The target was the chaperone SicP from Castellaniella, or possibly one domain of it.

Target sequence: MEEQNDILSRLGDRLGLNLSFGENGKCCLLLDQTLIISIESKSSGWLFYGLLQSSAGWQEKDFWRDLLALNLSLAEQQAGAIAYEPASDALLYTHRLPAAQLDVDDAYEFLGAFANQLEKVRTHLHSQ

Starting minibinder sequence: MSEEKYPVKIVQFRGRSLVAGSDIQVVYRRDPETGDRIAIIPFDDYYAVYNLDTRTTTIVPRR

This is the structural model for those sequences.
Amino acid sequence: MEEQNDILSRLGDRLGLNLSFGENGKCCLLLDQTLIISIESKSSGWLFYGLLQSSAGWQEKDFWRDLLALNLSLAEQQAGAIAYEPASDALLYTHRLPAAQLDVDDAYEFLGAFANQLEKVRTHLHSQ
Amino acid sequence: MSEEKYPVKIVQFRGRSLVAGSDIQVVYRRDPETGDRIAIIPFDDYYAVYNLDTRTTTIVPRR
Repeated sequence: MEEQNDILSRLGDRLGLNLSFGENGKCCLLLDQTLIISIESKSSGWLFYGLLQSSAGWQEKDFWRDLLALNLSLAEQQAGAIAYEPASDALLYTHRLPAAQLDVDDAYEFLGAFANQLEKVRTHLHSQ
Repeated sequence: MSEEKYPVKIVQFRGRSLVAGSDIQVVYRRDPETGDRIAIIPFDDYYAVYNLDTRTTTIVPRR
């Protein structure tokens, strides 16, 4: 836990920000005033997740099939996955940075890649 | 239109603007007027309010 906070603090230094995990083990970022990213500290590494949209409109069968097809494409790219969080009734884009790869340089690169994929997923969902 | 009303540190990360805050929790609520699902992110000097139904972000000053 303290080691992961130290890594996050050093990532913050590299970004020019003061970063720390909160009481719930999370840190929140806002990119381009639109992309909301949380990083959750877990023993298995860091789970990145980005907010996409609510479940509104999910009653249509084509939406669910298109979502699953997108997840297949993401898996083929070795990227993250779209998930549903029942507590918030929201779609999230999720990707884990494993503990074995967790250092400042890898976290910095992972954040960039995650943000790019989050934007692509968000754009795809907006086109439907 | 005062630039100083939101003295939040904004940095550039790979061509993107980036804002963060320490010890932040995302709070999920329903908009009392519309019933929309919203996510509230309490940064130091403002709330970022993300409407999950309309997929829009609003900045609300903290007092």

All structures and outcomes were computed rather than measured, each effect coming from a comparison of predicted interfaces.

The first design changed the binder's serine 17 to threonine, and it ranked worse than the starting sequence. Ser17, in the second strand, had hydrogen bonded with the target's Asp32, partly backbone to backbone. The mutant could not be placed reliably on the target, so no contacts were available to explain the decline. The starting sequence remained the working design.

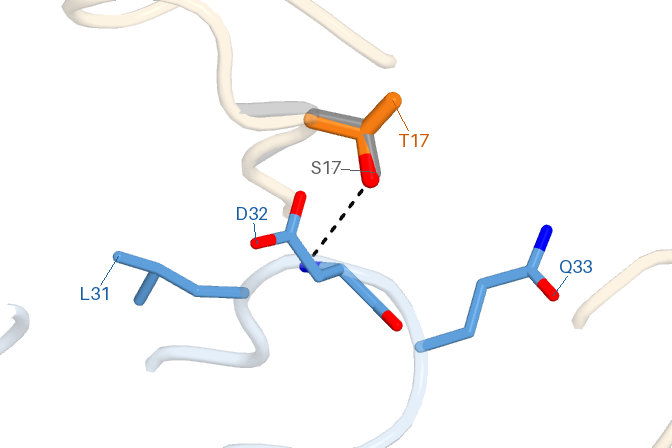
Serine 17 to threonine near Leu31, Asp32 and Gln33, with the old side chain in gray, the new one in orange and target residues in blue. The close-ups each come from a single predicted structure, whose polar contacts are dashed; the description keeps to bonds found in a majority of the models.

Serine 17 to threonine, combined with valine 19 to alanine and isoleucine 24 to serine, ranked better. Thr17 and Ala19 preserved the second strand's backbone pairing with the target's Asp32 and Leu30. In the following loop, Ser24 gave up the isoleucine's packing on the target's Cys28, instead hydrogen bonding to Asn24 and lying against Lys26, polar neighbours that plausibly suit a hydroxyl group. Because threonine alone had done harm, the gain presumably required one or both of the other mutations. All three entered the working design.

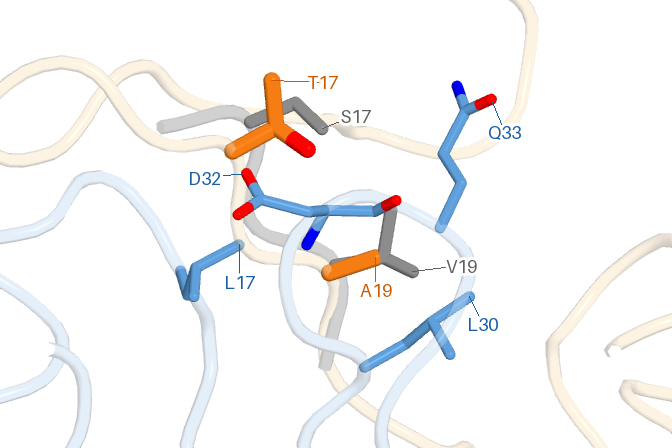
Serine 17 to threonine and valine 19 to alanine, with target residues Leu17, Leu30, Asp32 and Gln33.

Changing tyrosine 6 to phenylalanine, in the binder's N-terminal loop, lowered the ranking. The tyrosine had made no consistent contact with the target, whereas the phenylalanine rested on Gln33. The binder's Leu18 also lost touch with the target's Leu29, but these small differences did not clearly explain the result. Tyr6 was kept.

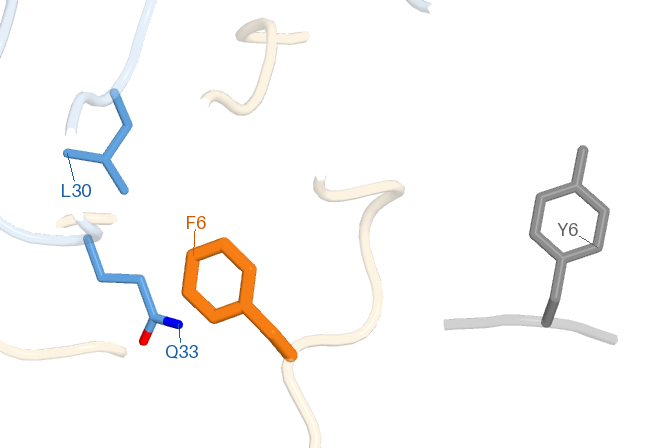
Tyrosine 6 to phenylalanine beside the target's Leu30 and Gln33, with the old binder overlaid on the new pose.

A design carrying leucine 18 to lysine, serine 24 to glutamate and threonine 57 to asparagine ranked worse. Leu18, in the second strand, had nestled among the target's Leu15, Leu17, Leu29 and Leu31, while the lysine only grazed the target. Glu24 lost the serine's contacts, and Asn57, in the sixth strand, bonded to the backbone of the target's Gln33 instead of Thr34. The binder shifted, breaking its backbone pairing with Asp32. A charge facing a cluster of leucines was a likely cause, although it was not tested separately. None of the mutations was retained.

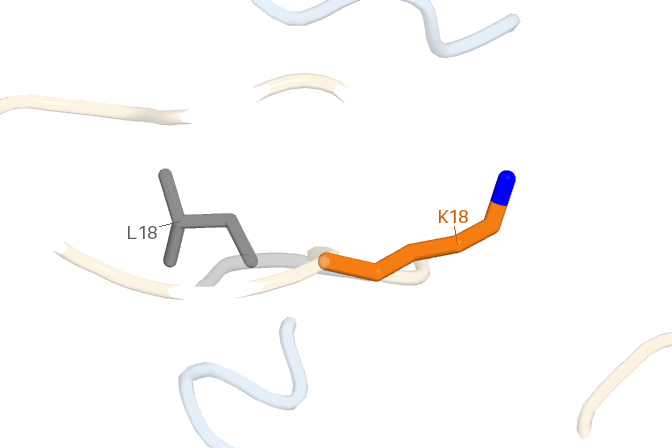
Leucine 18 to lysine, with the old binder overlaid on the new pose and no target residue near enough to be drawn.

Leucine 18 to tyrosine together with arginine 55 to histidine ranked far worse and was discarded. No dependable model of the complex emerged. The tyrosine may have been too bulky and polar for the target's leucine cluster, but the design also removed Arg55, which had reached from the sixth strand to the target's Gln53 and His126.

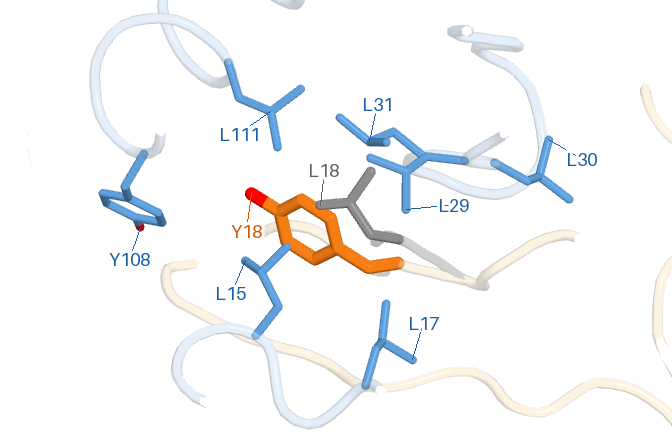
Leucine 18 to tyrosine among target residues including Leu15, Leu17, Leu29 and Leu31.

The ranking fell steeply with glutamine 25 to methionine and tyrosine 50 to glutamate, and the binder's placement was again uncertain. Gln25, in a loop, had only brushed the target's Asn24. Tyr50, in the fifth strand, had lain against the target's Ile36, Leu51 and Leu52 and hydrogen bonded to the Leu52 backbone. It had more to lose and was the likelier source of the damage. The working design stayed as it was.

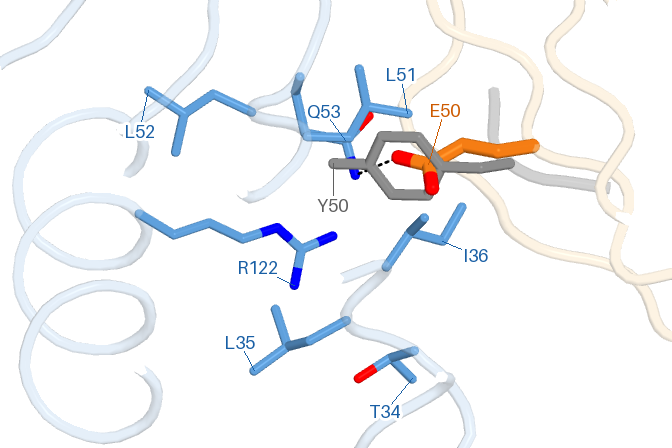
Tyrosine 50 to glutamate, with target residues including Ile36, Leu51, Leu52 and Arg122.

Mutating glycine 21 to alanine produced a design that ranked better. This loop residue, just beyond the second strand, already paired its backbone with the target's Cys28. Alanine kept that bond and added a methyl group against the cysteine. The added nonpolar contact, perhaps with reduced loop flexibility, was a reasonable explanation, and Ala21 was carried forward.

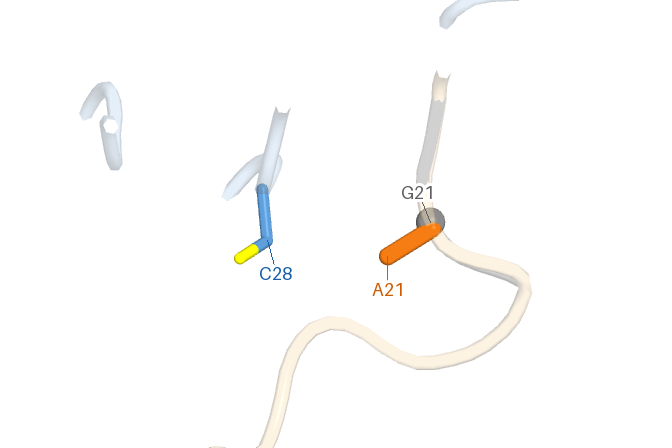
Glycine 21 to alanine beside the target's Cys28.

Tyrosine 6 to phenylalanine, made on this new background, ranked worse. Here Tyr6 had lain along the target's Asp13, Gly16, Leu17 and Asn18, with hydrogen bonds to Asp13 and Asn18. Phenylalanine, lacking the hydroxyl, moved to the target's Leu30, and the binder's Lys5 lost its salt bridge with Asp13. The hydroxyl may have helped position the loop, though this anchoring could not account for the earlier decline, when Tyr6 had no stable partner. The tyrosine stayed.

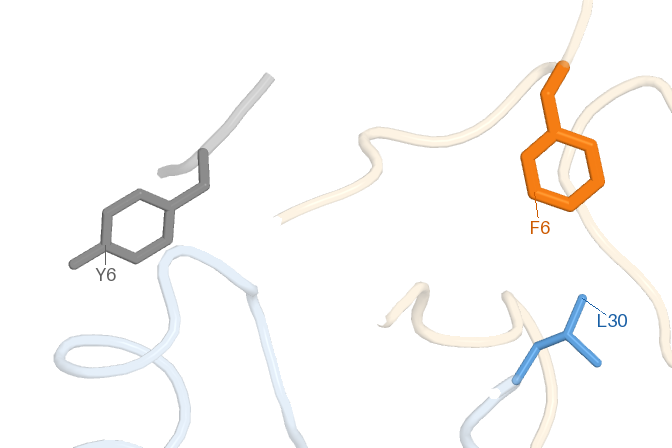
Tyrosine 6 to phenylalanine near the target's Leu30, with the old binder overlaid on the new pose.

Aspartate 53 to glycine left the ranking essentially unchanged. The mutation removed a hydrogen bond from this binder loop to the target's Ser54, and the salt bridge between the binder's Arg37 and the target's Asp89 disappeared too. Both apparently contributed little, as is common for polar contacts that compete with water. The working design kept Asp53.

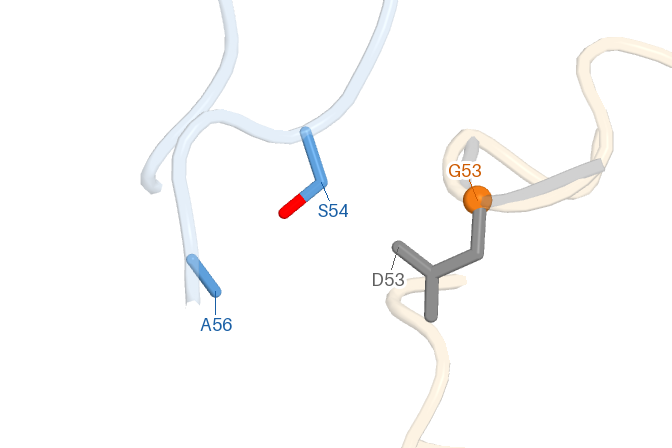
Aspartate 53 to glycine, with the target's Ser54 and Ala56.

With isoleucine 41 to methionine and leucine 52 to isoleucine, the design ranked much worse. Met41, in the fourth strand, left the target's Ile36 and lay across Cys28, Leu29 and Leu30. In the loop after the fifth strand, Ile52 still touched the target's Leu51 and Gln53 but lost the leucine's packing and backbone bond with Ser54. The binder's Lys5 and Tyr6 also released the target's Asp13. Both substitutions were hydrophobic, suggesting that shape mattered at one or both sites. Neither was adopted.

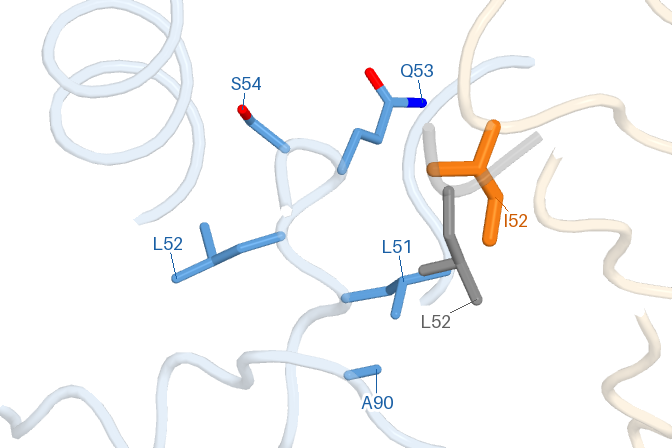
Leucine 52 to isoleucine, with the target's Leu51, Leu52, Gln53, Ser54 and Ala90.

Arginine 14 to lysine ranked about level with the working design. From the loop between the first two strands, either side chain lay against Tyr108 and formed a salt bridge with Glu109 on a target helix, and lysine also touched Gly112. A positive charge on a long, flexible stem seemed sufficient. Arg14 remained.

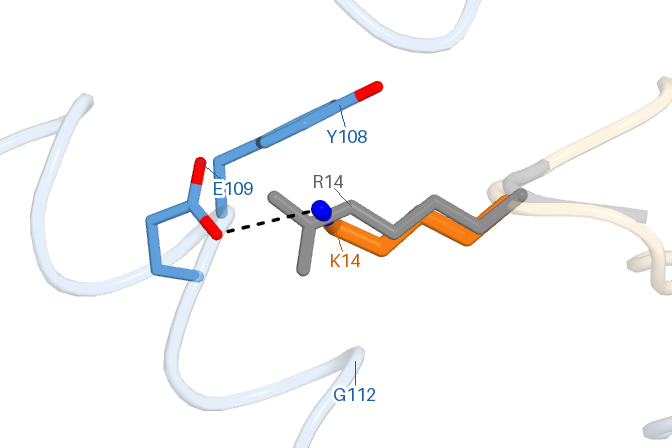
Arginine 14 to lysine beside the target's Tyr108, Glu109 and Gly112.

On its own, tyrosine 50 to glutamate ranked worse. The glutamate still touched the target's Ile36 and gained a salt bridge with Arg122, but it lost the packing on Leu51 and Leu52 and the hydrogen bond to the Leu52 backbone. The new ion pair apparently could not replace an aromatic ring on this largely nonpolar patch, and Tyr50 was retained.

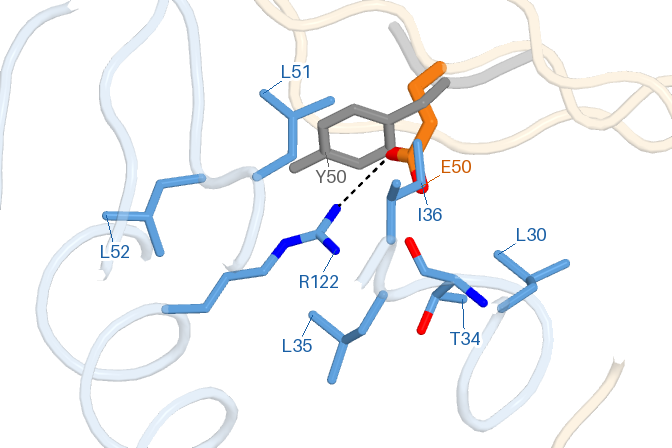
Tyrosine 50 to glutamate near target residues including Ile36, Leu51, Leu52 and Arg122.

Leucine 18 to isoleucine, paired with valine 26 to isoleucine, improved the ranking. Ile18 touched the target's Leu17 and Leu31, where the leucine had most recently touched Leu15, Leu29 and Leu31. It kept the site nonpolar, and its branched side chain is generally well suited to strands. Ile26, in a loop, settled against the target's Cys28, which the shorter valine had scarcely reached. Either could have supplied the gain, and both joined the working design.

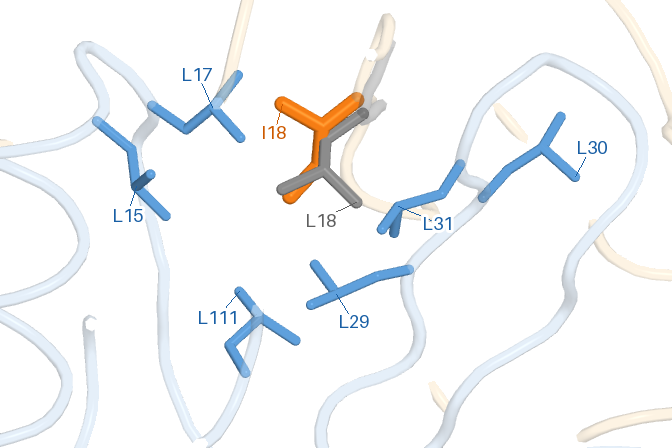
Leucine 18 to isoleucine among target residues including Leu15, Leu17, Leu29 and Leu31.

A design with arginine 16 to tyrosine, threonine 17 to arginine and tyrosine 50 to methionine ranked far worse. In the second strand, Tyr16 made broad contact, including hydrogen bonds to the target's Asn116 and Glu119, but could not reproduce the arginine's salt bridges with Asp32 and Glu119. Arg17 kept the backbone pairing with Asp32 but lost another hydrogen bond to that residue's backbone. Met50 touched the target's Thr34 and Ile36, giving up Leu51, Leu52 and Arg122. Any of these losses could have contributed, and the mutations were dropped.

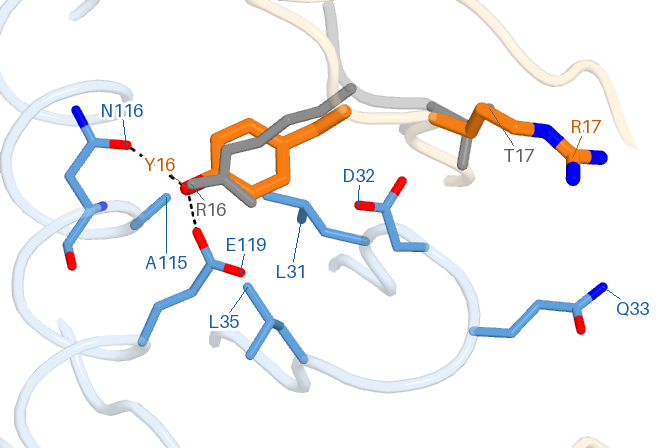
Arginine 16 to tyrosine and threonine 17 to arginine, with target residues including Asp32, Asn116 and Glu119.

Glutamate 4 to proline, arginine 14 to lysine and arginine 55 to glycine together made no appreciable difference to the ranking. Glu4, in the N-terminal loop, had hardly met the target, and Lys14 again preserved the salt bridge with the target's Glu109. Gly55 lost the arginine's contacts with the target's Gln53 and His126, making a backbone hydrogen bond to Arg122 instead. The Arg55 side chain therefore appeared dispensable in this combination. The working design was unchanged.

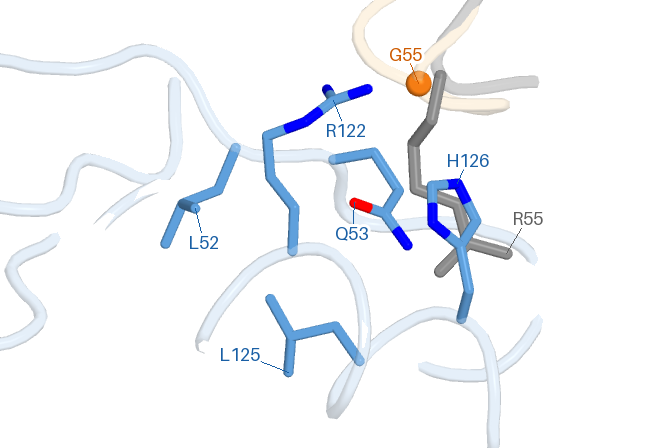
Arginine 55 to glycine, with target residues including Gln53, Arg122 and His126.

Alanine 20 to methionine ranked considerably worse. The alanine, in the second strand, had sat close to the target while only lightly touching it. Methionine pressed against the target's Asn18, Leu19, Cys27 and Leu29, while the binder's Tyr50 lost its hydrogen bond to the target's Leu52 backbone. The larger side chain probably crowded the paired strands and disturbed the fit elsewhere, so Ala20 was kept.

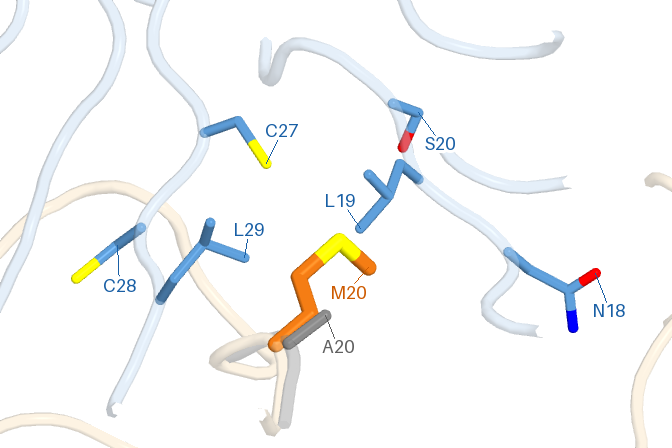
Alanine 20 to methionine among target residues including Asn18, Leu19, Cys27 and Leu29.

Threonine 17 to asparagine, alanine 20 to leucine and tyrosine 28 to threonine gave a worse ranking and were set aside. Asn17 maintained the backbone pairing with the target's Asp32 but lost the threonine's additional bond to that backbone. Thr28, in the third strand, touched the target's Ser88 as the tyrosine had. Leu20 lay against the target's Leu19 and Leu29, and the binder's Ile41 lost contact with Cys28. Crowding at position 20 would agree with the methionine result, although the three effects could not be separated.

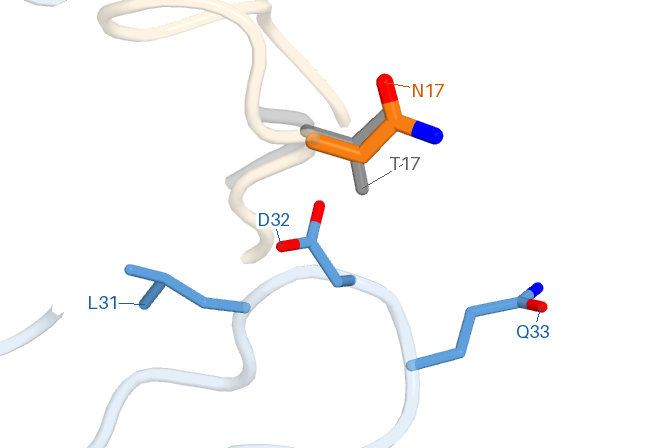
Threonine 17 to asparagine beside the target's Leu31, Asp32 and Gln33.

The best design overall carried serine 17 to threonine, leucine 18 to isoleucine, valine 19 to alanine, glycine 21 to alanine, isoleucine 24 to serine and valine 26 to isoleucine. It ranked far better than the start, and its interface was predicted with confidence.

Final sequence: MSEEKYPVKIVQFRGRTIAAASDSQIVYRRDPETGDRIAIIPFDDYYAVYNLDTRTTTIVPRR

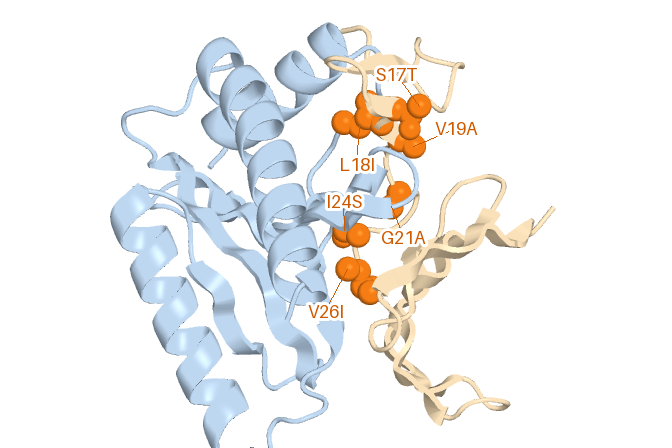
The final complex, with the target in pale blue, the binder in pale orange and side chains that differed from the start as orange spheres.

The predictions favored a binder that paired its backbone with the target's Cys28, Leu30 and Asp32, through binder positions 21, 19 and 17. Along this stretch they favored an aliphatic residue at 18 facing the target's leucines, a small one at 20, and alanine at 21 against Cys28. Ala19, Ser24 and Ile26 were supported only in combination, as was Thr17, which did harm alone.

Around this strand, the preferred models kept Tyr6 and placed Tyr50 on the target's Ile36, Leu51 and Leu52. Evidence for Ile41, Leu52 and a positive Arg16 facing the target's Asp32 and Glu119 came only from combined mutations. Phe13 lay against the target's Leu15, Tyr108 and Leu111 but was never varied. Position 14 accepted either arginine or lysine opposite Glu109, and the side chains at 53 and 55 appeared to matter little.

The predictions disfavored bulk at position 20, phenylalanine at 6, glutamate at 50 and, less certainly, lysine or tyrosine at 18. They also gave no reason to add contacts at the expense of the existing fit.